# Reshaping a helical minibinder against BRICK1

The starting design is a 90-residue minibinder made of two long helices joined by a loop. Both helices lie along a helical stretch of its target, probable protein BRICK1 from flowering plants (Mesangiospermae).

Target sequence: MSGTMGGTSTPHSLTSKGEPSNSGSINIQMITDFITRLDEAAKRRLDSMNQKLRDMERQMEALETNIKNSFDGA

Starting binder: MKIIELIEKFALPKIQYFALITEQQKRQWKEKIEKKIEKLLREQKKNDGKKGELSFIILKFITLFTSFLSAFDEEFEKLKEEVEESIESL

The predicted pose of the binder on its target:
């Protein structure tokens, strides 16, 4: 191909043009799948972060208890 | 519709929201830790017999908070990687 630009052949035809054939056009199913994956990724990262926050709260509470035991038990 | 438009419309806002939440959490926890350390430093001045114990506990709070900040940065990097993978599957 040819008459166009550089590149592709799958045919390449172009490219885009022509494509053909494989042109990578984006359809509504691909957009829906993309949005779903983004939502799932964001949810995984938020859930993991919230778990780490809860773990940190537990560790801080343990340290505070040790402080109270040190002063009260003396 | 172009891939760049999908990224700007759907991917970038997710990354930006995560960054905003992360920074708000870091600030809130920094304030909490600073207040606890200030209280422990005042107790340390009042109580010479426990100066070593209080110094060790203050160090533990600082270490825990530093590990927490690193964990948030790690989660943000993982989000960026997962978003990149989603873009690649287009």
């Amino acid at each position: 191909m040819s008459g166009t630009m550089g590149g592709t052949s799958t045919p390449h035809s172009l490219t885009s043009k022509g494509e053909p054939s494989n042109s990578g056009s984006i359809n509504i199913q691909m957009i829906t799948d993309f949005i779903t994956r983004l939502d799932e990724a964001a949810k995984r990262r938020l859930d993991s972060m919230n778990q780490k926050l809860r773990d940190m709260e537990r560790q801080m509470e343990a340290l505070e208890t040790n402080i109270k035991n040190s002063f009260d038990g003396a | 519709m172009k891939i760049i438009e999908l990224i700007e419309k759907f991917a970038l806002p997710k990354i930006q929201y995560f960054a905003l939440i992360t920074e708000q959490q870091k600030r809130q926890w920094k304030e909490k830790i600073e207040k606890k350390i200030e209280k422990l430093l005042r107790e340390q001045k009042k109580n010479d017999g426990k100066k070593g114990e209080l110094s060790f506990i203050i160090l533990k709070f600082i270490t825990l908070f530093t590990s927490f900040l690193s964990a948030f940065d790690e989660e943000f990097e993982k989000l960026k990687e997962e978003v990149e993978e989603s873009i690649e599957s287009l």

The interface is long and mostly hydrophobic. The binder's two ends gather around target F34 and L38, its middle covers target M49, L53, M56 and M60, and its loop reaches target F71. Salt bridges line the edges, including those from binder E75 and E82 to target R44, R45 and K52.

All structures and effects described here come from computation and remain untested by experiment. Each mutant is built on the running best and compared with it.

## L6F, L40A and K50N

Together, these swaps are predicted to destabilize the complex severely. In the starting design, binder L6 nestles against target I26, I31 and F34, and L40 meets target I67. Binder K50 rests on target F71 and hydrogen-bonds to the backbone of target S70. The mutant cannot be placed reliably, so its contacts are unknown. Crowding at one end or lost grip at the other could be responsible.

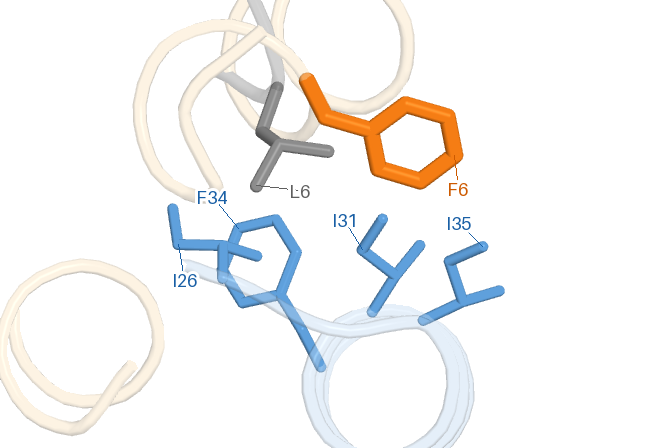
The L6F swap beside target I26, I31, F34 and I35, with the old side chain in gray, the new one in orange and target residues in blue. In every panel, a dashed line is a polar contact in that particular model; only those that persist from model to model count as bonds in the text.

## W29Q, F61L and F68A

This mutant is predicted to diminish binding sharply. Binder W29 spans target L53, M56, E57 and M60, whereas glutamine reaches only L53. Binder position 61 loses target L63, and position 68 loses target L53. A salt bridge appears between binder K32 and target E57, but the binder's N-terminal end loosens. Removing so much aromatic surface probably leaves the central patch poorly covered, though no single swap can be blamed.

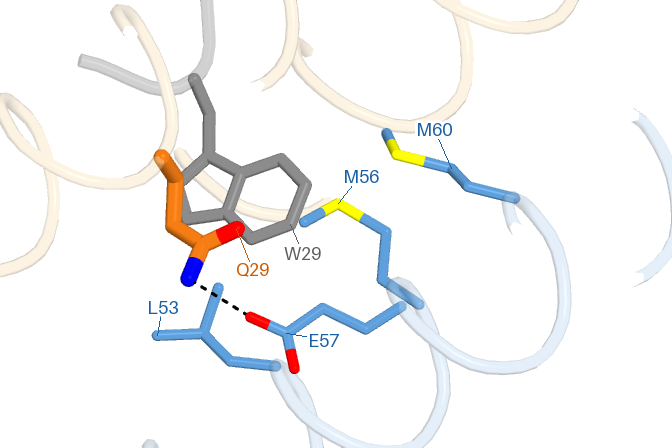
The W29Q swap with target L53, M56, E57 and M60.

## F18W

A large loss of predicted binding follows this single swap. Binder F18 sits against target R45, L46 and M49, and with tryptophan no dependable arrangement emerges. The double ring may simply be too large for this space.

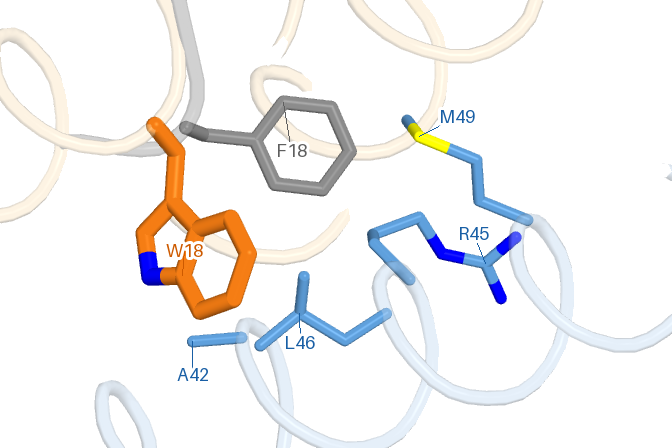
The F18W swap near target A42, R45, L46 and M49.

## E43I

Isoleucine here is predicted to destabilize the complex greatly. Binder E43 only grazes target F71, while I43 leans on target I67, and the whole binder shifts. Binder W29 now reaches target L46 and M49, but binder I3, L6 and F10 lose contacts with target I26, F34 and I35, respectively. The new hydrophobic contact seems to come at the price of the overall alignment.

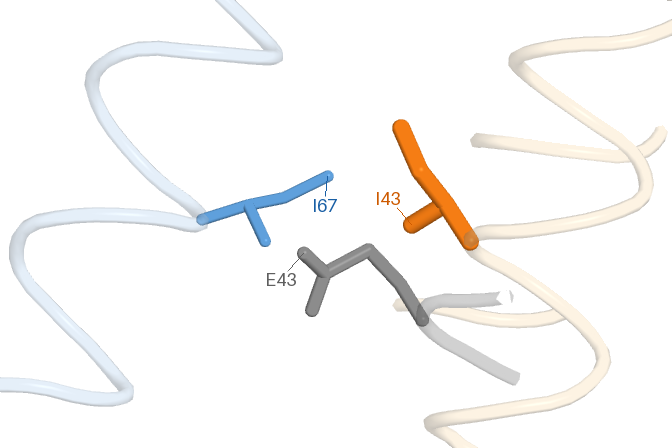
The E43I swap and target I67.

## S86I

This swap is predicted to boost binding. Binder S86 touches only target F34, whereas isoleucine also reaches target R37 and L38. A branched hydrocarbon suits the nonpolar surface formed by phenylalanine, leucine and the stem of an arginine, and it likely fills space that serine leaves open. Although binder F72 loses touch with target L53, the mutant becomes the running best, and S86I is carried forward.

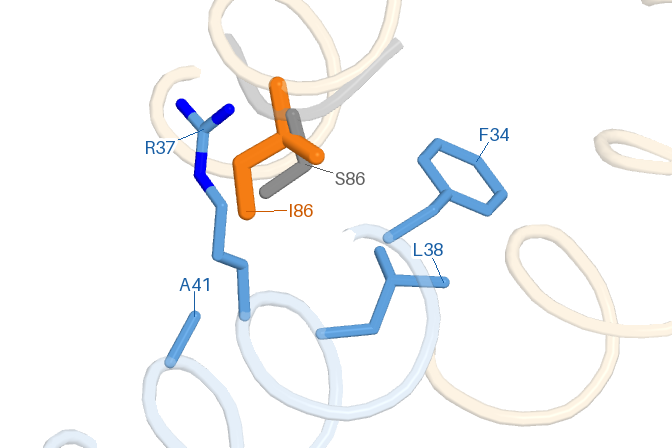
The S86I swap among target F34, R37, L38 and A41.

## E75F

Predicted binding falls steeply with phenylalanine at this position. Binder E75 forms salt bridges with target R45 and K52, hydrogen-bonds to target S48 and lies against target M49. The mutant has no trustworthy placement. A nonpolar ring cannot pair with either positive charge, which probably explains the loss.

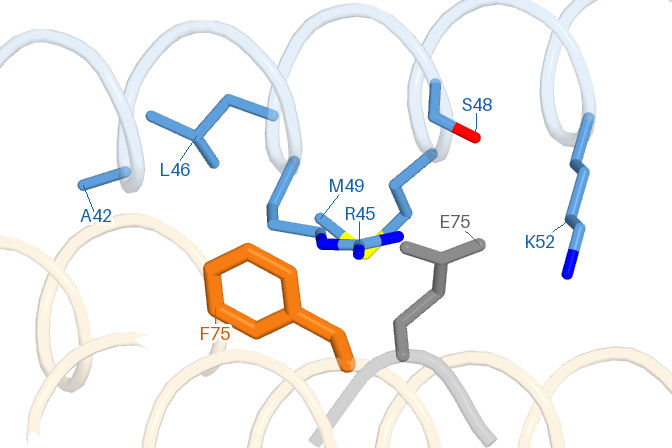
The E75F swap with target R45, S48, M49 and K52.

## E75Y

Tyrosine, too, is predicted to destabilize the complex severely. Again the binder finds no well-defined position. A hydroxyl can form hydrogen bonds, but it does not replace the charge that links binder E75 to target R45 and K52. Both rings may also be too bulky here.

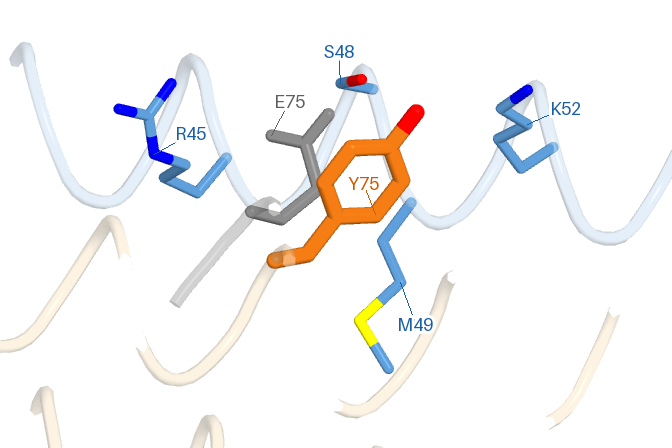
The E75Y swap with target R45, S48, M49 and K52.

## L90V

This swap leaves predicted binding essentially unchanged. Valine at the binder's last position keeps leucine's contact with target F34 and adds target I26. A chain end is often mobile, which may limit the value of that addition. The running best retains L90.

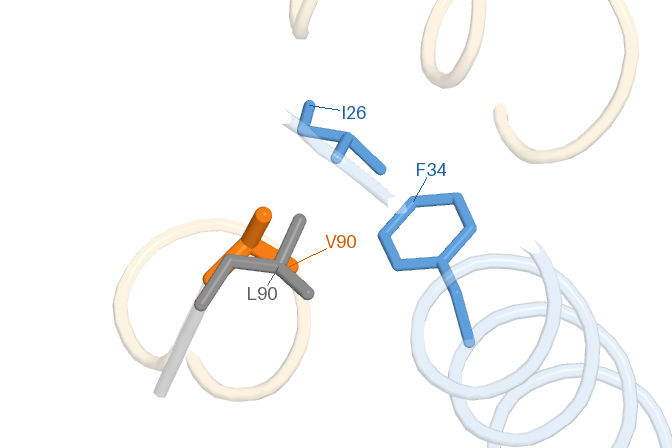
The L90V swap beside target I26 and F34.

## L79D

Aspartate at this position is predicted to diminish binding drastically. Binder L79 covers target A41 and R45, and the mutant's placement is too uncertain to show new contacts. A negative charge near arginine might look attractive, but this site apparently needs nonpolar bulk. Aspartate is short, costly to bury and a poor helix former.

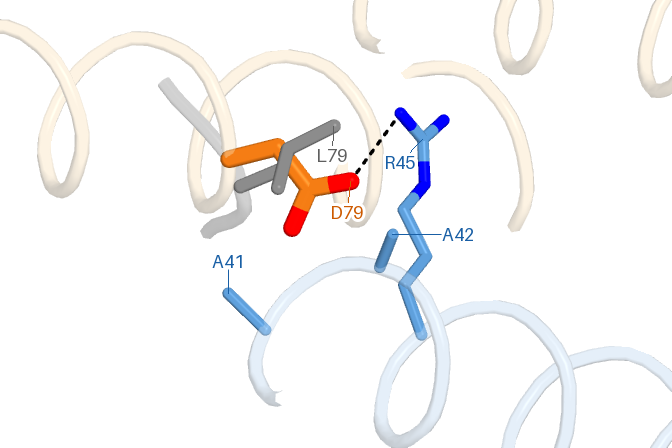
The L79D swap near target A41, A42 and R45.

## L40I, F61M and F68Y

The complex is predicted to be about as stable with these swaps as without them. Binder I40 still meets target I67, and M61 still covers target M60 and L63. Binder Y68 keeps target M56 but loses L53, while binder K36 slips off target M60. Largely preserving size and hydrophobic character seems enough to maintain this region. None of the swaps is kept.

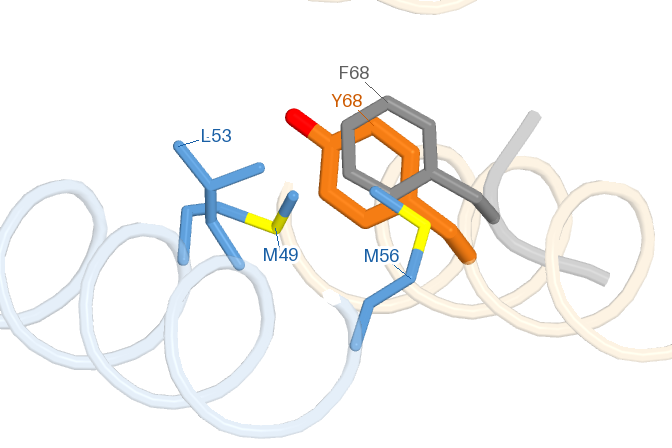
The F68Y swap with target M49, L53 and M56.

## E85Q

Predicted binding hardly moves with this swap. Binder E85 only brushes target R37, and glutamine makes no lasting target contact, although binder F72 regains target L53. This peripheral charge appears to contribute little, and the running best stands.

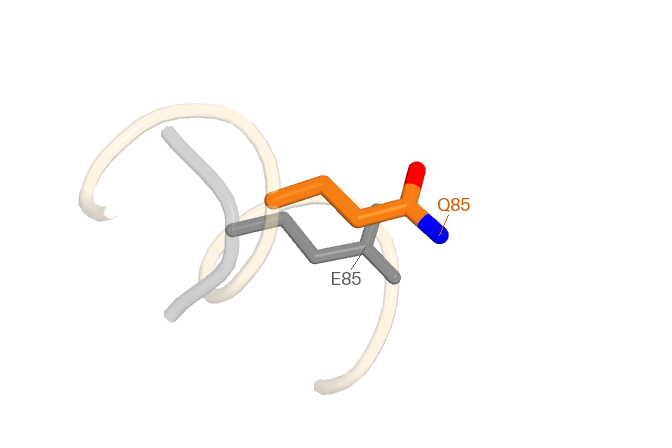
The E85Q swap, with no target residue close enough to be shown.

## L90M

Methionine is predicted neither to stabilize nor to destabilize the complex appreciably. At the binder's tip it keeps target F34 and adds target M30, while binder K78 moves near the like-charged target K52. As with valine, an extra terminal contact brings no clear benefit, so L90 stays.

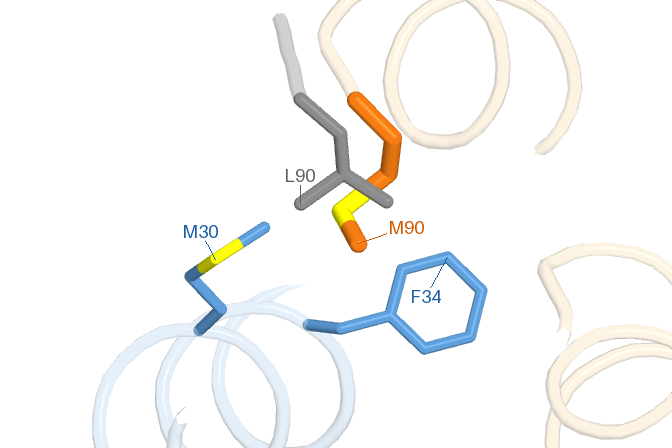
The L90M swap beside target M30 and F34.

## F18L, F65L and F72M

This combination is predicted to stabilize the complex. Binder L18 keeps target L46 but gives up R45. Binder L65 lightly touches target M56, where F65 has no steady contact. Binder M72 keeps target M49 and adds K52. Smaller or more flexible hydrophobic side chains may let the helices settle together more comfortably. That would agree with the F18W result, but the credit cannot be divided among the swaps. All three join S86I in the new running best.

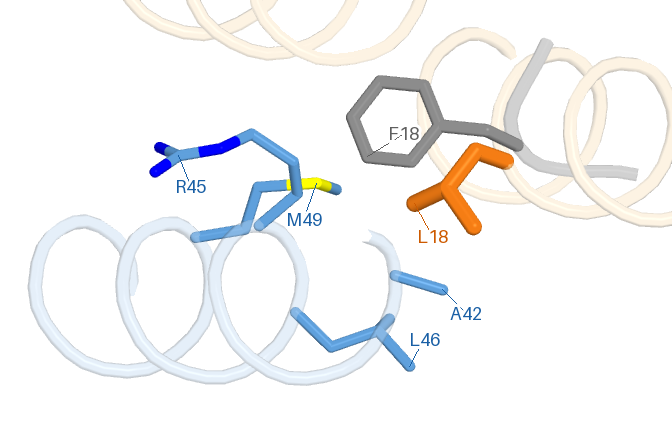
The F18L swap near target A42, R45, L46 and M49.

## M72A, L79Y and E82D

These swaps have little net effect on predicted binding. Binder A72 keeps target M49 but loses K52. Binder Y79 retains target A41 and R45, adds A42 and hydrogen-bonds to the backbone of target L38. Binder D82 preserves the salt bridges to target R44 and R45 and touches A41. Bulk at 79 and charge at 82 both survive, and gains may offset losses. The running best is unchanged.

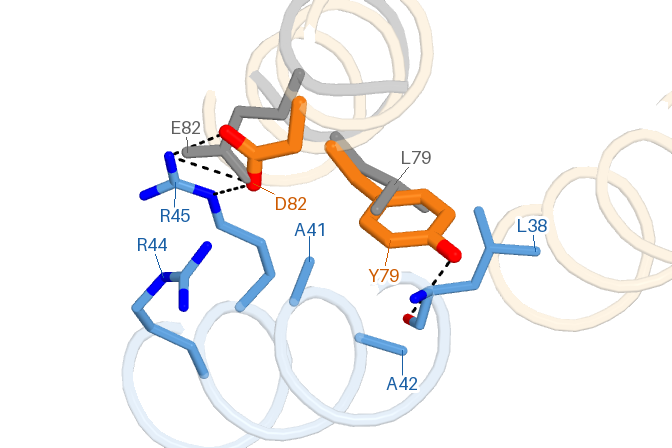
The L79Y and E82D swaps with target L38, A41, A42, R44 and R45.

## F10Y, A11R and E82Y

Binding is predicted to diminish greatly in this mutant. Binder Y10 still meets target I35, but R11 contacts target F34 in place of L38, and binder V83 loses L38 too. Binder Y82 touches target A41 and gives up the salt bridges to R44 and R45. The lost charge pairing and a long, charged residue in a hydrophobic patch are both plausible causes, and this mutant cannot separate them.

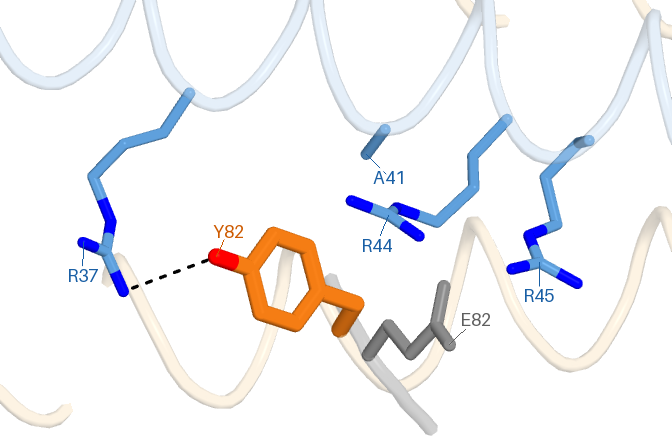
The E82Y swap with target R37, A41, R44 and R45.

## K60F

Phenylalanine here is predicted to destabilize the complex. Binder K60 and its replacement both lie against target L63, so the contacts do not explain the decline. Lysine may suit an interface edge better, since its stem can touch leucine while its charge stays in water. The swap is not kept.

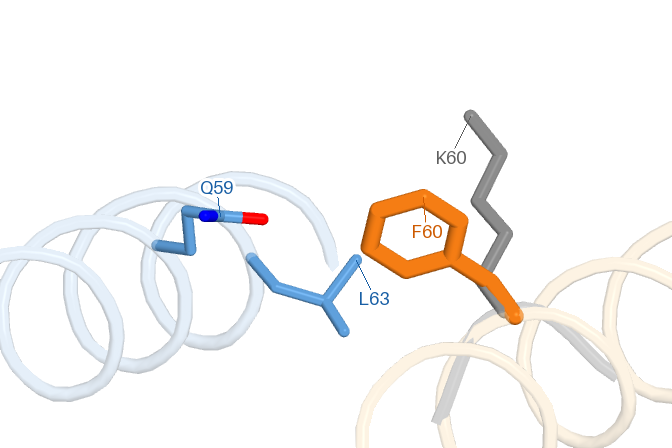
The K60F swap beside target Q59 and L63.

## The final design

The best design overall carries F18L, F65L, F72M and S86I. It is predicted to bind more strongly than the starting design, and its interface is modelled with confidence.

Final binder: MKIIELIEKFALPKIQYLALITEQQKRQWKEKIEKKIEKLLREQKKNDGKKGELSFIILKFITLLTSFLSAMDEEFEKLKEEVEEIIESL

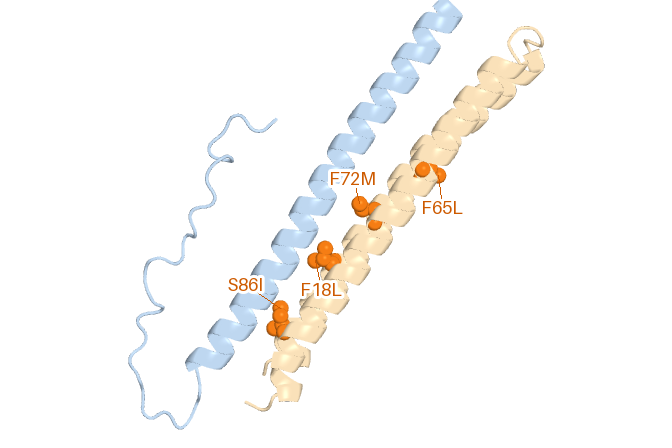
The final complex, with the target in pale blue, the binder in pale orange and the side chains that differ from the start as orange spheres.

## What the predictions favor against BRICK1

The predictions favor continuous hydrophobic cover along the target helix. Around target F34 and L38, that means isoleucine at binder position 86, alongside L6, A11 and V83. Over target L53 to L63, it means substantial side chains at binder positions 29, 61 and 68, which fare badly when shrunk together. Leucine at 18 and 65 and methionine at 72 are favored as a set. Binder position 79 appears to need bulk against target A41, with leucine or, in combination, tyrosine serving.

The target's basic patch of R44, R45 and K52 calls for acidic partners. The evidence is strongest for glutamate at binder position 75, while position 82 appears to accept either acid. Binder positions 85 and 90 tolerate the modest changes tried, without gain.

The predictions disfavor aromatic rings at binder position 75, tryptophan at 18, aspartate at 79, isoleucine at 43 and phenylalanine at 60. Added hydrophobic surface seems most useful where it fills a gap without disturbing the binder's alignment or its salt bridges.